The antibody Fv in this series covers a stretch of β-strands and neighboring loops on a Bacteroidota lipid/polyisoprenoid-binding YceI-like domain-containing protein. This surface combines nonpolar side chains, exposed backbone and a cluster of arginines.

Target sequence: MEQLRICLGILAWLVFGNTVSGQSHFIARDGMIHFKSDAPLELIEARSEHLSGVLQPESDGFAFSVDIRSFQGFNSPLQREHFNENYLESRRFPRATFTGKIIEDIDFSEPGSYEVRAKGQLEVHGVRQERIIKGRLDIGKDGIRISAAFSVLLEDHQISIPQIVYQKIAEEILVDLNINLRPLEAK

Starting binder: VH: EVQLVESGGGLVQPGGSLRLSCAASGFKLLLDDMNWVRQAPGKGLEWVGQIKSLADEGTTHYAESVKGRFTISRDDSKNSLYLQMNSLKTEDTAVYYCARENLTTSIPSDYWGQGTTVTVSS VL: DIVMTQTPLSLSVTPGQPASISCKSSQSLLKDGDYSLLNWVLQKPGQSPQRLIYEVSYRFSGVPDRFSGSGSGTDFTLKISRVEAEDVGVYYCMQDLSNITFGQGTKLEIK

Backbone model:
């Protein structure tokens, strides 16, 4: 069932043709992703400078990935250790990912700023949730800049908060990201 | 359904060339690292080389036994991976597998093709 | 290249009994003082290889929990708590700290 829906999207791409078949994908591996847990007794923040992403104009398809162990910051090294070992279990579930398609039909050859909705599977802690995430595409001559801000509920991804830290870790985690995708030239 | 299918194997003389293909279906290869692994008749597994995901600009790495003779490439328009084998030797006789590390899931998963047979003999 | 040495090279096990395979590397597989890049791969008869274990002890998706890995530094072990008929095949340890290398393989058969 899932594969049939993906194939249908690919077929729609083929109908609009190969006039841009030499157009490369837009890629980056140095994007920024930041999260914040704003709880009554503690603010916890971390970021990674290693968000990877690809955008395929022909299908409006995208994939984003970050290694959980690449997050830095936190209020202490012990807190980072607990994040990786106790909450995210990052050796068992090493990546967070978001894969899917942009809902709007965007002409990636036309410079400008576009507000879009990305529909896809957000996978965190091995648990997939279908999400529609709003973002902004800034299409220019040097690439596509993408920014988004959204929230993640820990319960939706089966991340348990022990009652003794309930006032120090928020149930709703705020996420923001920025990534500058560059064209990968066909030649 | 995610599948990898190798093709292009066959009989070739020493010093000859052959190009293997690995076609993916069910997913795009965009963020995947791809490996070639071979197995000579009655022998164990031997890694041949790797092409990194497009997010890592598709850099390639090779085993010493094939470096300079084999080249890995990808063709995004055909969702395919290639292994160009030049200056083939009898010791290159093997079943050749392509293997994918899926970087788009948080639980690591592993996919291998069925293999294609290369025979190098005079 | 990092040499991977397996023992035993052949193993015959009664169904329901445990099995254990040892792997030694010619140098430490520890990355950044943190975790070891040691994998286990199974090739069943007539099939393509599949990875079972990564980072010493973590199972790939769909791998039964009767498979477990342990070890550190240069010494690693794969255990099958109760061997089943479907577990027949050749088991390889594999390192991916550098250019990938495999052990010689251990053939597991049912008595």

All structures and changes in binding are computed predictions, and none has been checked by measurement. Binder residues carry H: or L: for the heavy or light chain, each numbered sequentially, and unprefixed residues belong to the target. Each variant is compared with the parent sequence, the best design so far.

The first variant changes E to D at position L:55 and Y to G at position L:58. The glutamate forms salt bridges with R69 and R91, and the tyrosine lies against R91 and R92. With these mutations in place, the binder is predicted to bind far more loosely. No reliable bound structure emerges. Shorter reach by the acid, loss of the ring, or both could be responsible.

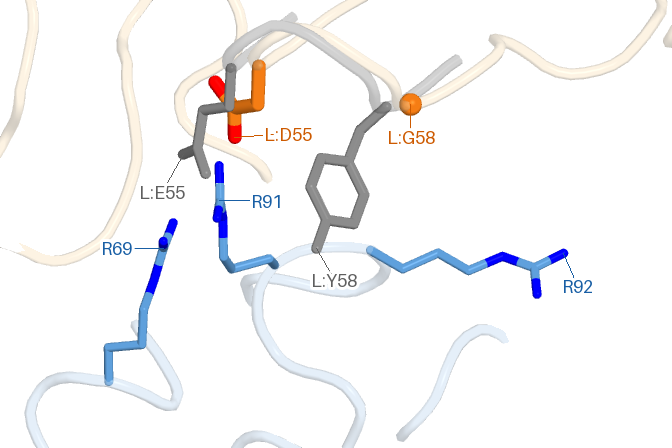
E to D at L:55 and Y to G at L:58 are overlaid on the parent's pose, with old side chains gray, new ones orange, and target R69, R91 and R92 blue. Throughout, dashed lines are the polar contacts of just the one model drawn; a bond that most other predictions lack is treated as absent in the text.

The same two arginine partners change again, E to H at position L:55 and Y to D at position L:58. This variant's predicted affinity sinks far below that of the parent sequence. Its placement is uncertain, but the result suggests that an acid at L:58 cannot stand in for the original acid and ring together.

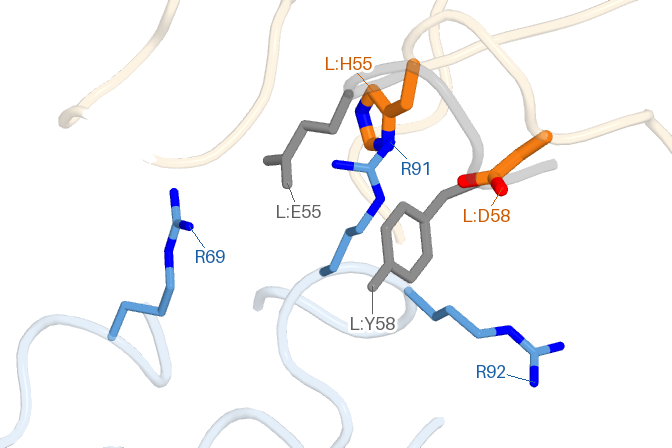
E to H at L:55 and Y to D at L:58 appear beside R69, R91 and R92.

In CDR-H3, T to M at position H:104 replaces a residue that touches T99 and makes a backbone hydrogen bond to T97. The binder is now expected to bind much less readily. The complex cannot be modelled with confidence, and the old contacts do not explain the loss.

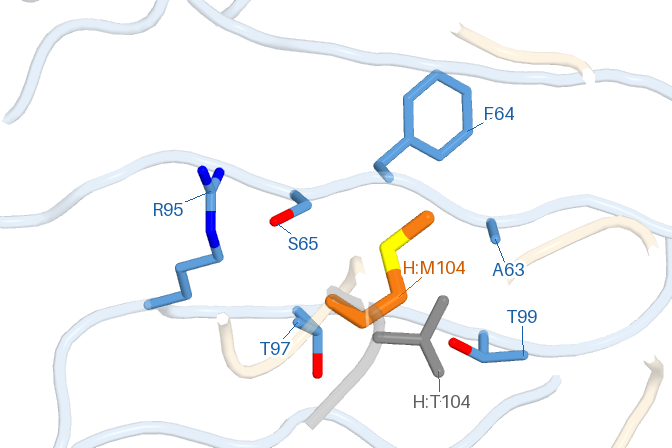
T to M at H:104 is shown among A63, F64, S65, R95, T97 and T99.

Next, S to Y at position H:106 accompanies Y to D at position L:58. The serine sits against R95 and E123, hydrogen bonding to E123 and the backbone of G126, while L:Y58 covers R91 and R92. Once both mutations are made, modelled binding is far looser. There is no dependable pose. A ring may crowd the serine's niche, but the lost tyrosine could matter as much.

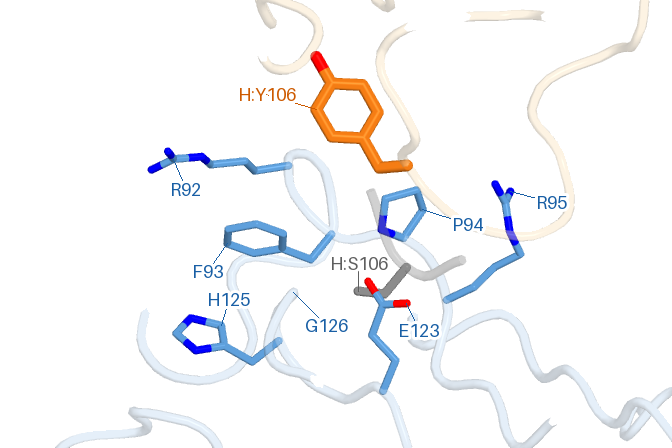
S to Y at H:106 is overlaid on the parent's pose near F93, R95, E123 and G126.

On its own, S to A at position H:106 removes just the hydroxyl from the residue that bonds to E123 and G126. The variant's computed affinity falls far below the parent's. It finds no convincing position on the target. Since alanine adds no bulk, the hydroxyl's hydrogen bonds are probably important.

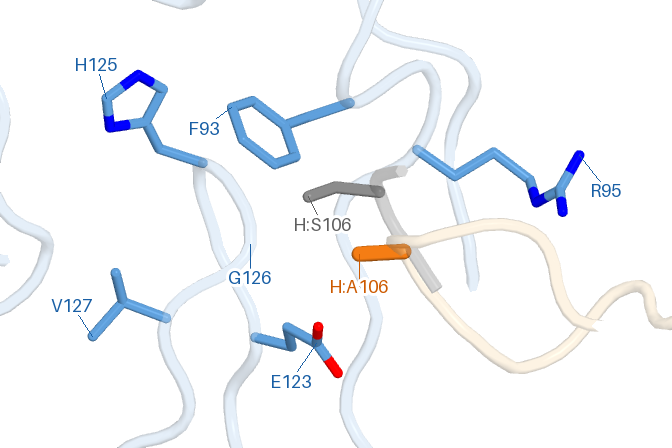
S to A at H:106 appears with R95, E123, H125 and G126.

In CDR-H2, L to I at position H:54 reshapes a side chain that rests on L184. The binder is now predicted to bind more readily, and this variant becomes the parent sequence. Isoleucine keeps L184 and adds the target's V54, although H:L103 loses its contacts with S65 and R95. Branching nearer the backbone seems to suit this nonpolar patch.

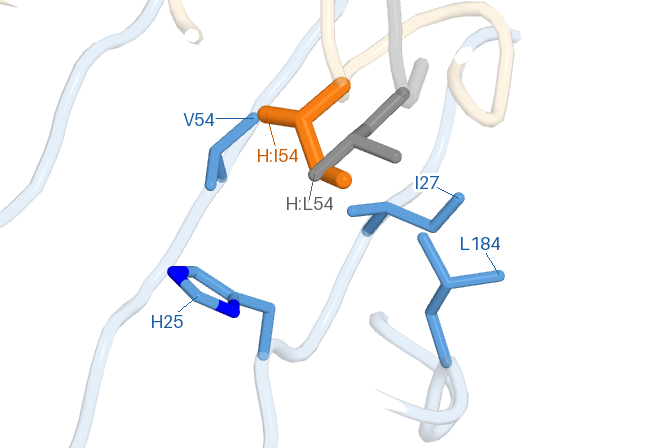
L to I at H:54 is shown with target H25, I27, V54 and L184.

The following variant combines D to Y at position H:56 with Y to E at position L:35. The aspartate pairs with R29, and the tyrosine leans on R69 and R91 in this parent. With both introduced, the binder is expected to hold the target far more loosely. Its new contacts cannot be trusted. Losing either the salt bridge or the aromatic packing might explain the drop.

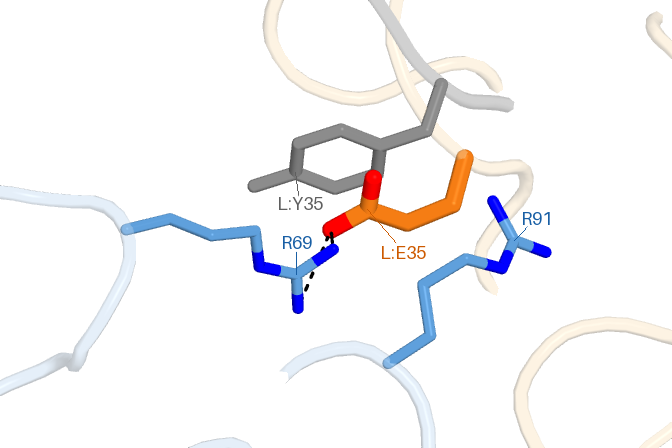
Y to E at L:35 appears beside R69 and R91.

Another pair is L to Y at position H:30 and N to A at position H:102. The leucine only grazes H25 in this parent, and the asparagine makes a backbone hydrogen bond to R95. Predicted affinity rises above that of the parent sequence, and both mutations are carried forward. H:Y30 settles against H25 and hydrogen bonds to Q56, while H:A102 keeps the backbone bond. The tyrosine's ring and hydroxyl offer a plausible explanation, but neither mutation is tested alone.

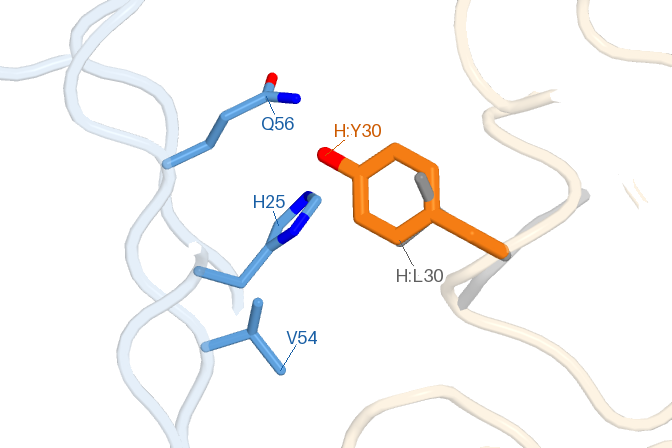
L to Y at H:30 is shown with target H25, V54 and Q56.

S to K at position H:106 replaces a serine that currently contacts E123 and bonds to the backbones of R95 and G126. The binder is now modelled as binding much less readily, with no well-defined complex. Lysine could in principle pair with E123, but this result and those for tyrosine and alanine suggest that the site needs a short side chain with a hydroxyl.

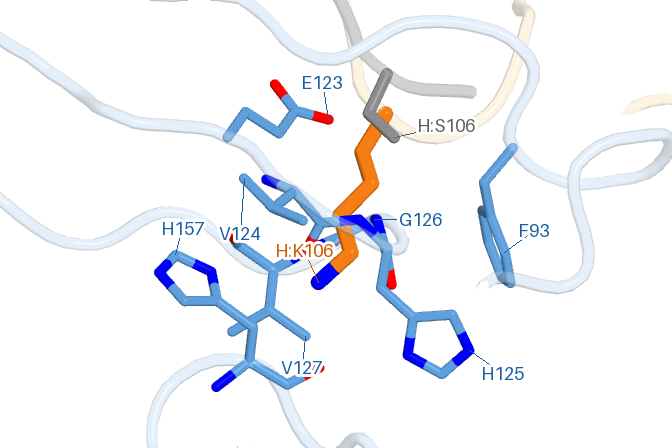
S to K at H:106 is overlaid on the parent's pose near F93, E123, H125 and G126.

In the light chain, Y to A at position L:54 comes with Y to N at position L:58. The first tyrosine, a framework residue, hydrogen bonds to the backbone of R91 and R92, and the second lies against those arginines. Once both are replaced, predicted binding is far looser. The bound arrangement is unresolved. Smaller side chains probably leave this loop poorly held, though their separate effects are unknown.

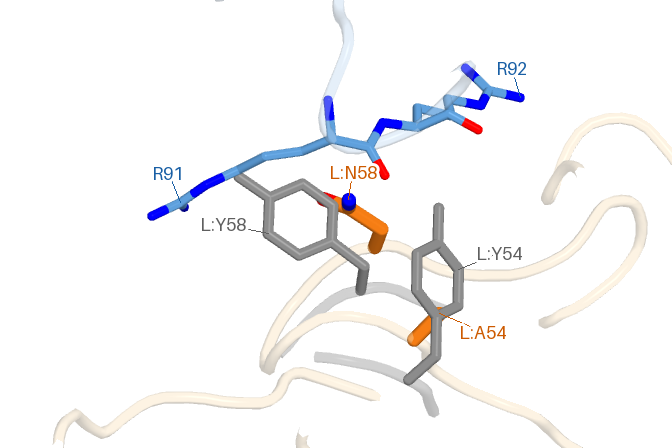
Y to A at L:54 and Y to N at L:58 appear with R91 and R92.

T to M at position H:104 is then tried in the current parent, where the threonine makes just its backbone bond to T97. The variant's computed affinity climbs far above the parent's, and it becomes the new parent sequence. Methionine spreads across A63, F64, S65, T97 and T99, while H:S106 gains a hydrogen bond to E123 and gives up one to the R95 backbone.

The long, flexible side chain probably fills space that threonine cannot reach. Yet the same mutation fared badly in the starting binder, so its benefit appears to depend on one or more of the intervening changes at H:30, H:54 and H:102. The contacts do not show how.

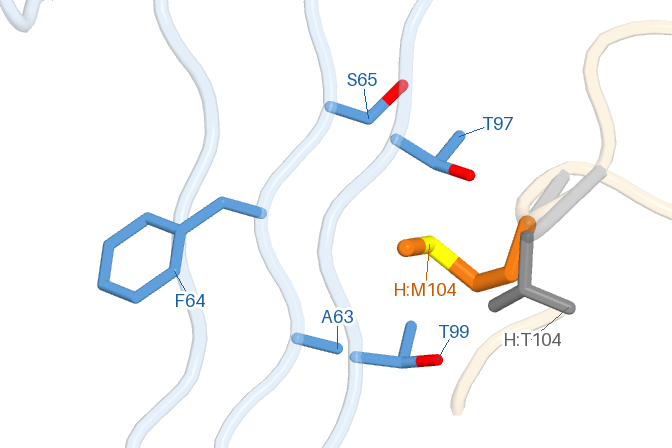
T to M at H:104 is shown with A63, F64, S65, T97 and T99.

P to G at position H:108 removes a ring that rests against P94. The binder is now expected to engage the target much less readily. No credible pose is obtained. Glycine offers no side chain for packing and may also leave CDR-H3 too flexible.

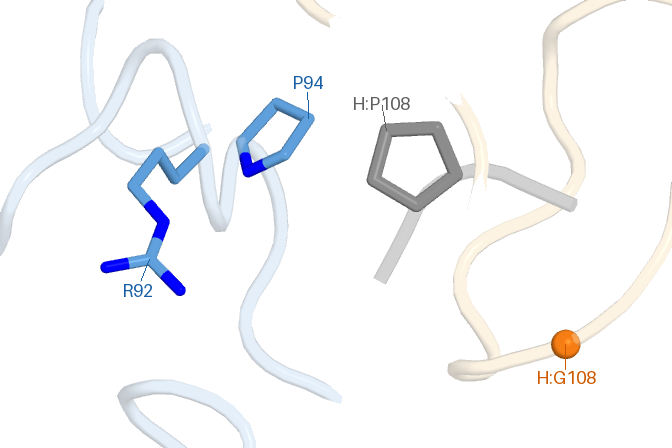
P to G at H:108 is overlaid on the parent's pose beside R92 and P94.

T to S at position H:105 trims a methyl group from a residue whose backbone bonds to R95. With this mutation made, the binder is predicted to bind about as before, and the parent sequence stays. Serine keeps the bond, so the methyl group probably contributes little.

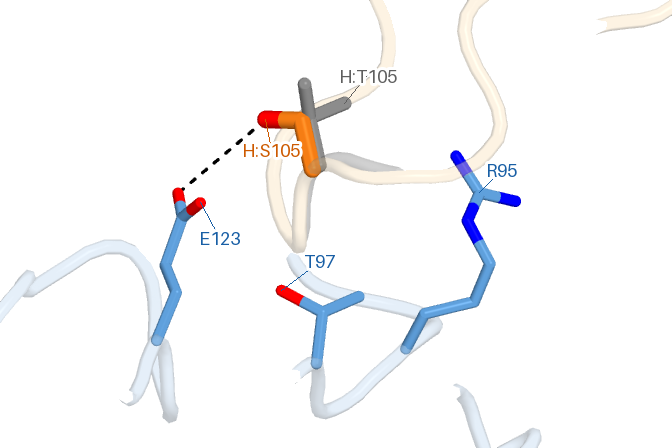
T to S at H:105 appears with R95, T97 and E123.

A to E at position H:55 replaces a small residue that brushes I27, R29 and V54. The variant's predicted affinity drops far below that of the parent sequence. Glutamate lies against S52 and V54 without forming a salt bridge to R29. A larger side chain with an unpaired charge is probably costly beside this nonpolar patch.

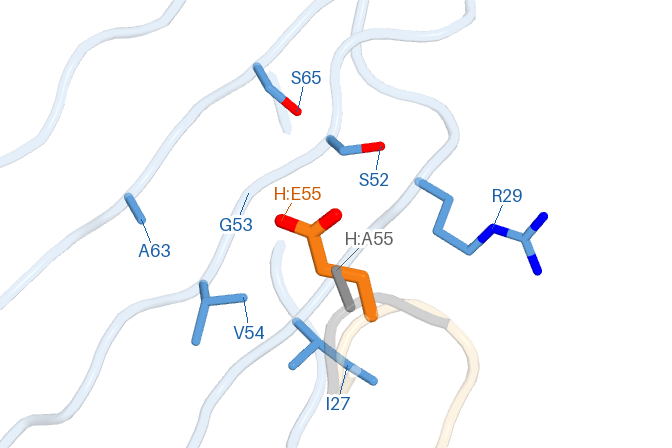
A to E at H:55 is shown among I27, R29, S52 and V54.

I to T at position H:54 is paired with I to D at position H:107. The first isoleucine contacts H25, I27, V54 and L184, and the second sits on F93 and G126. The binder is now predicted to bind far less readily. Threonine retains only H25 and L184, and aspartate merely skims E123. Both polar replacements give up nonpolar packing, and either could account for the loss.

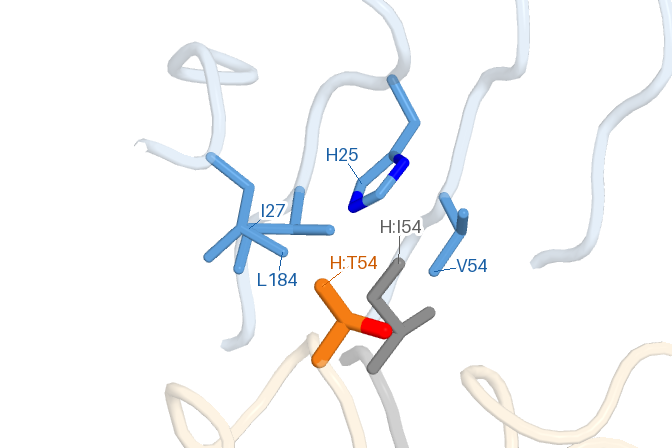
I to T at H:54 appears with target H25, I27, V54 and L184.

The best design overall carries L to Y at position H:30, L to I at position H:54, N to A at position H:102 and T to M at position H:104. It is predicted to bind far better than the starting binder, and its interface is modelled with confidence.

Final binder: VH: EVQLVESGGGLVQPGGSLRLSCAASGFKLYLDDMNWVRQAPGKGLEWVGQIKSIADEGTTHYAESVKGRFTISRDDSKNSLYLQMNSLKTEDTAVYYCAREALMTSIPSDYWGQGTTVTVSS VL: DIVMTQTPLSLSVTPGQPASISCKSSQSLLKDGDYSLLNWVLQKPGQSPQRLIYEVSYRFSGVPDRFSGSGSGTDFTLKISRVEAEDVGVYYCMQDLSNITFGQGTKLEIK

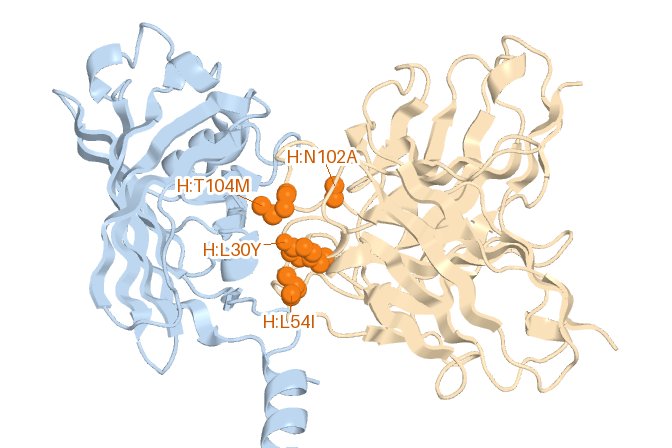
The whole final complex shows the target in pale blue and the binder in pale orange, with side chains that differ from the start as orange spheres.

The predictions favor a binder whose CDR-H3 holds R95 through the backbone of H:102, H:103 and H:105, with alanine tolerated at H:102 and serine at H:105. The loop's other positions look more selective: serine at H:106 for E123 and G126, a nonpolar residue at H:107 for F93, and proline at H:108 for P94. Methionine at H:104 is strongly favored once the other three retained mutations are present.

Around that loop, the favored design places isoleucine at H:54 on the nonpolar patch, a small residue at H:55, and tyrosine at H:30 beside H25 and Q56. It meets the target's arginines with acids at H:56 and L:55 and tyrosines at L:35, L:54 and L:58, although the evidence for these, as for H:30 and H:107, comes from paired mutations. The predictions argue against putting polar or charged groups on the nonpolar patches, enlarging H:S106 or removing its hydroxyl, placing glycine at H:108, and stripping acids and rings from around the arginines.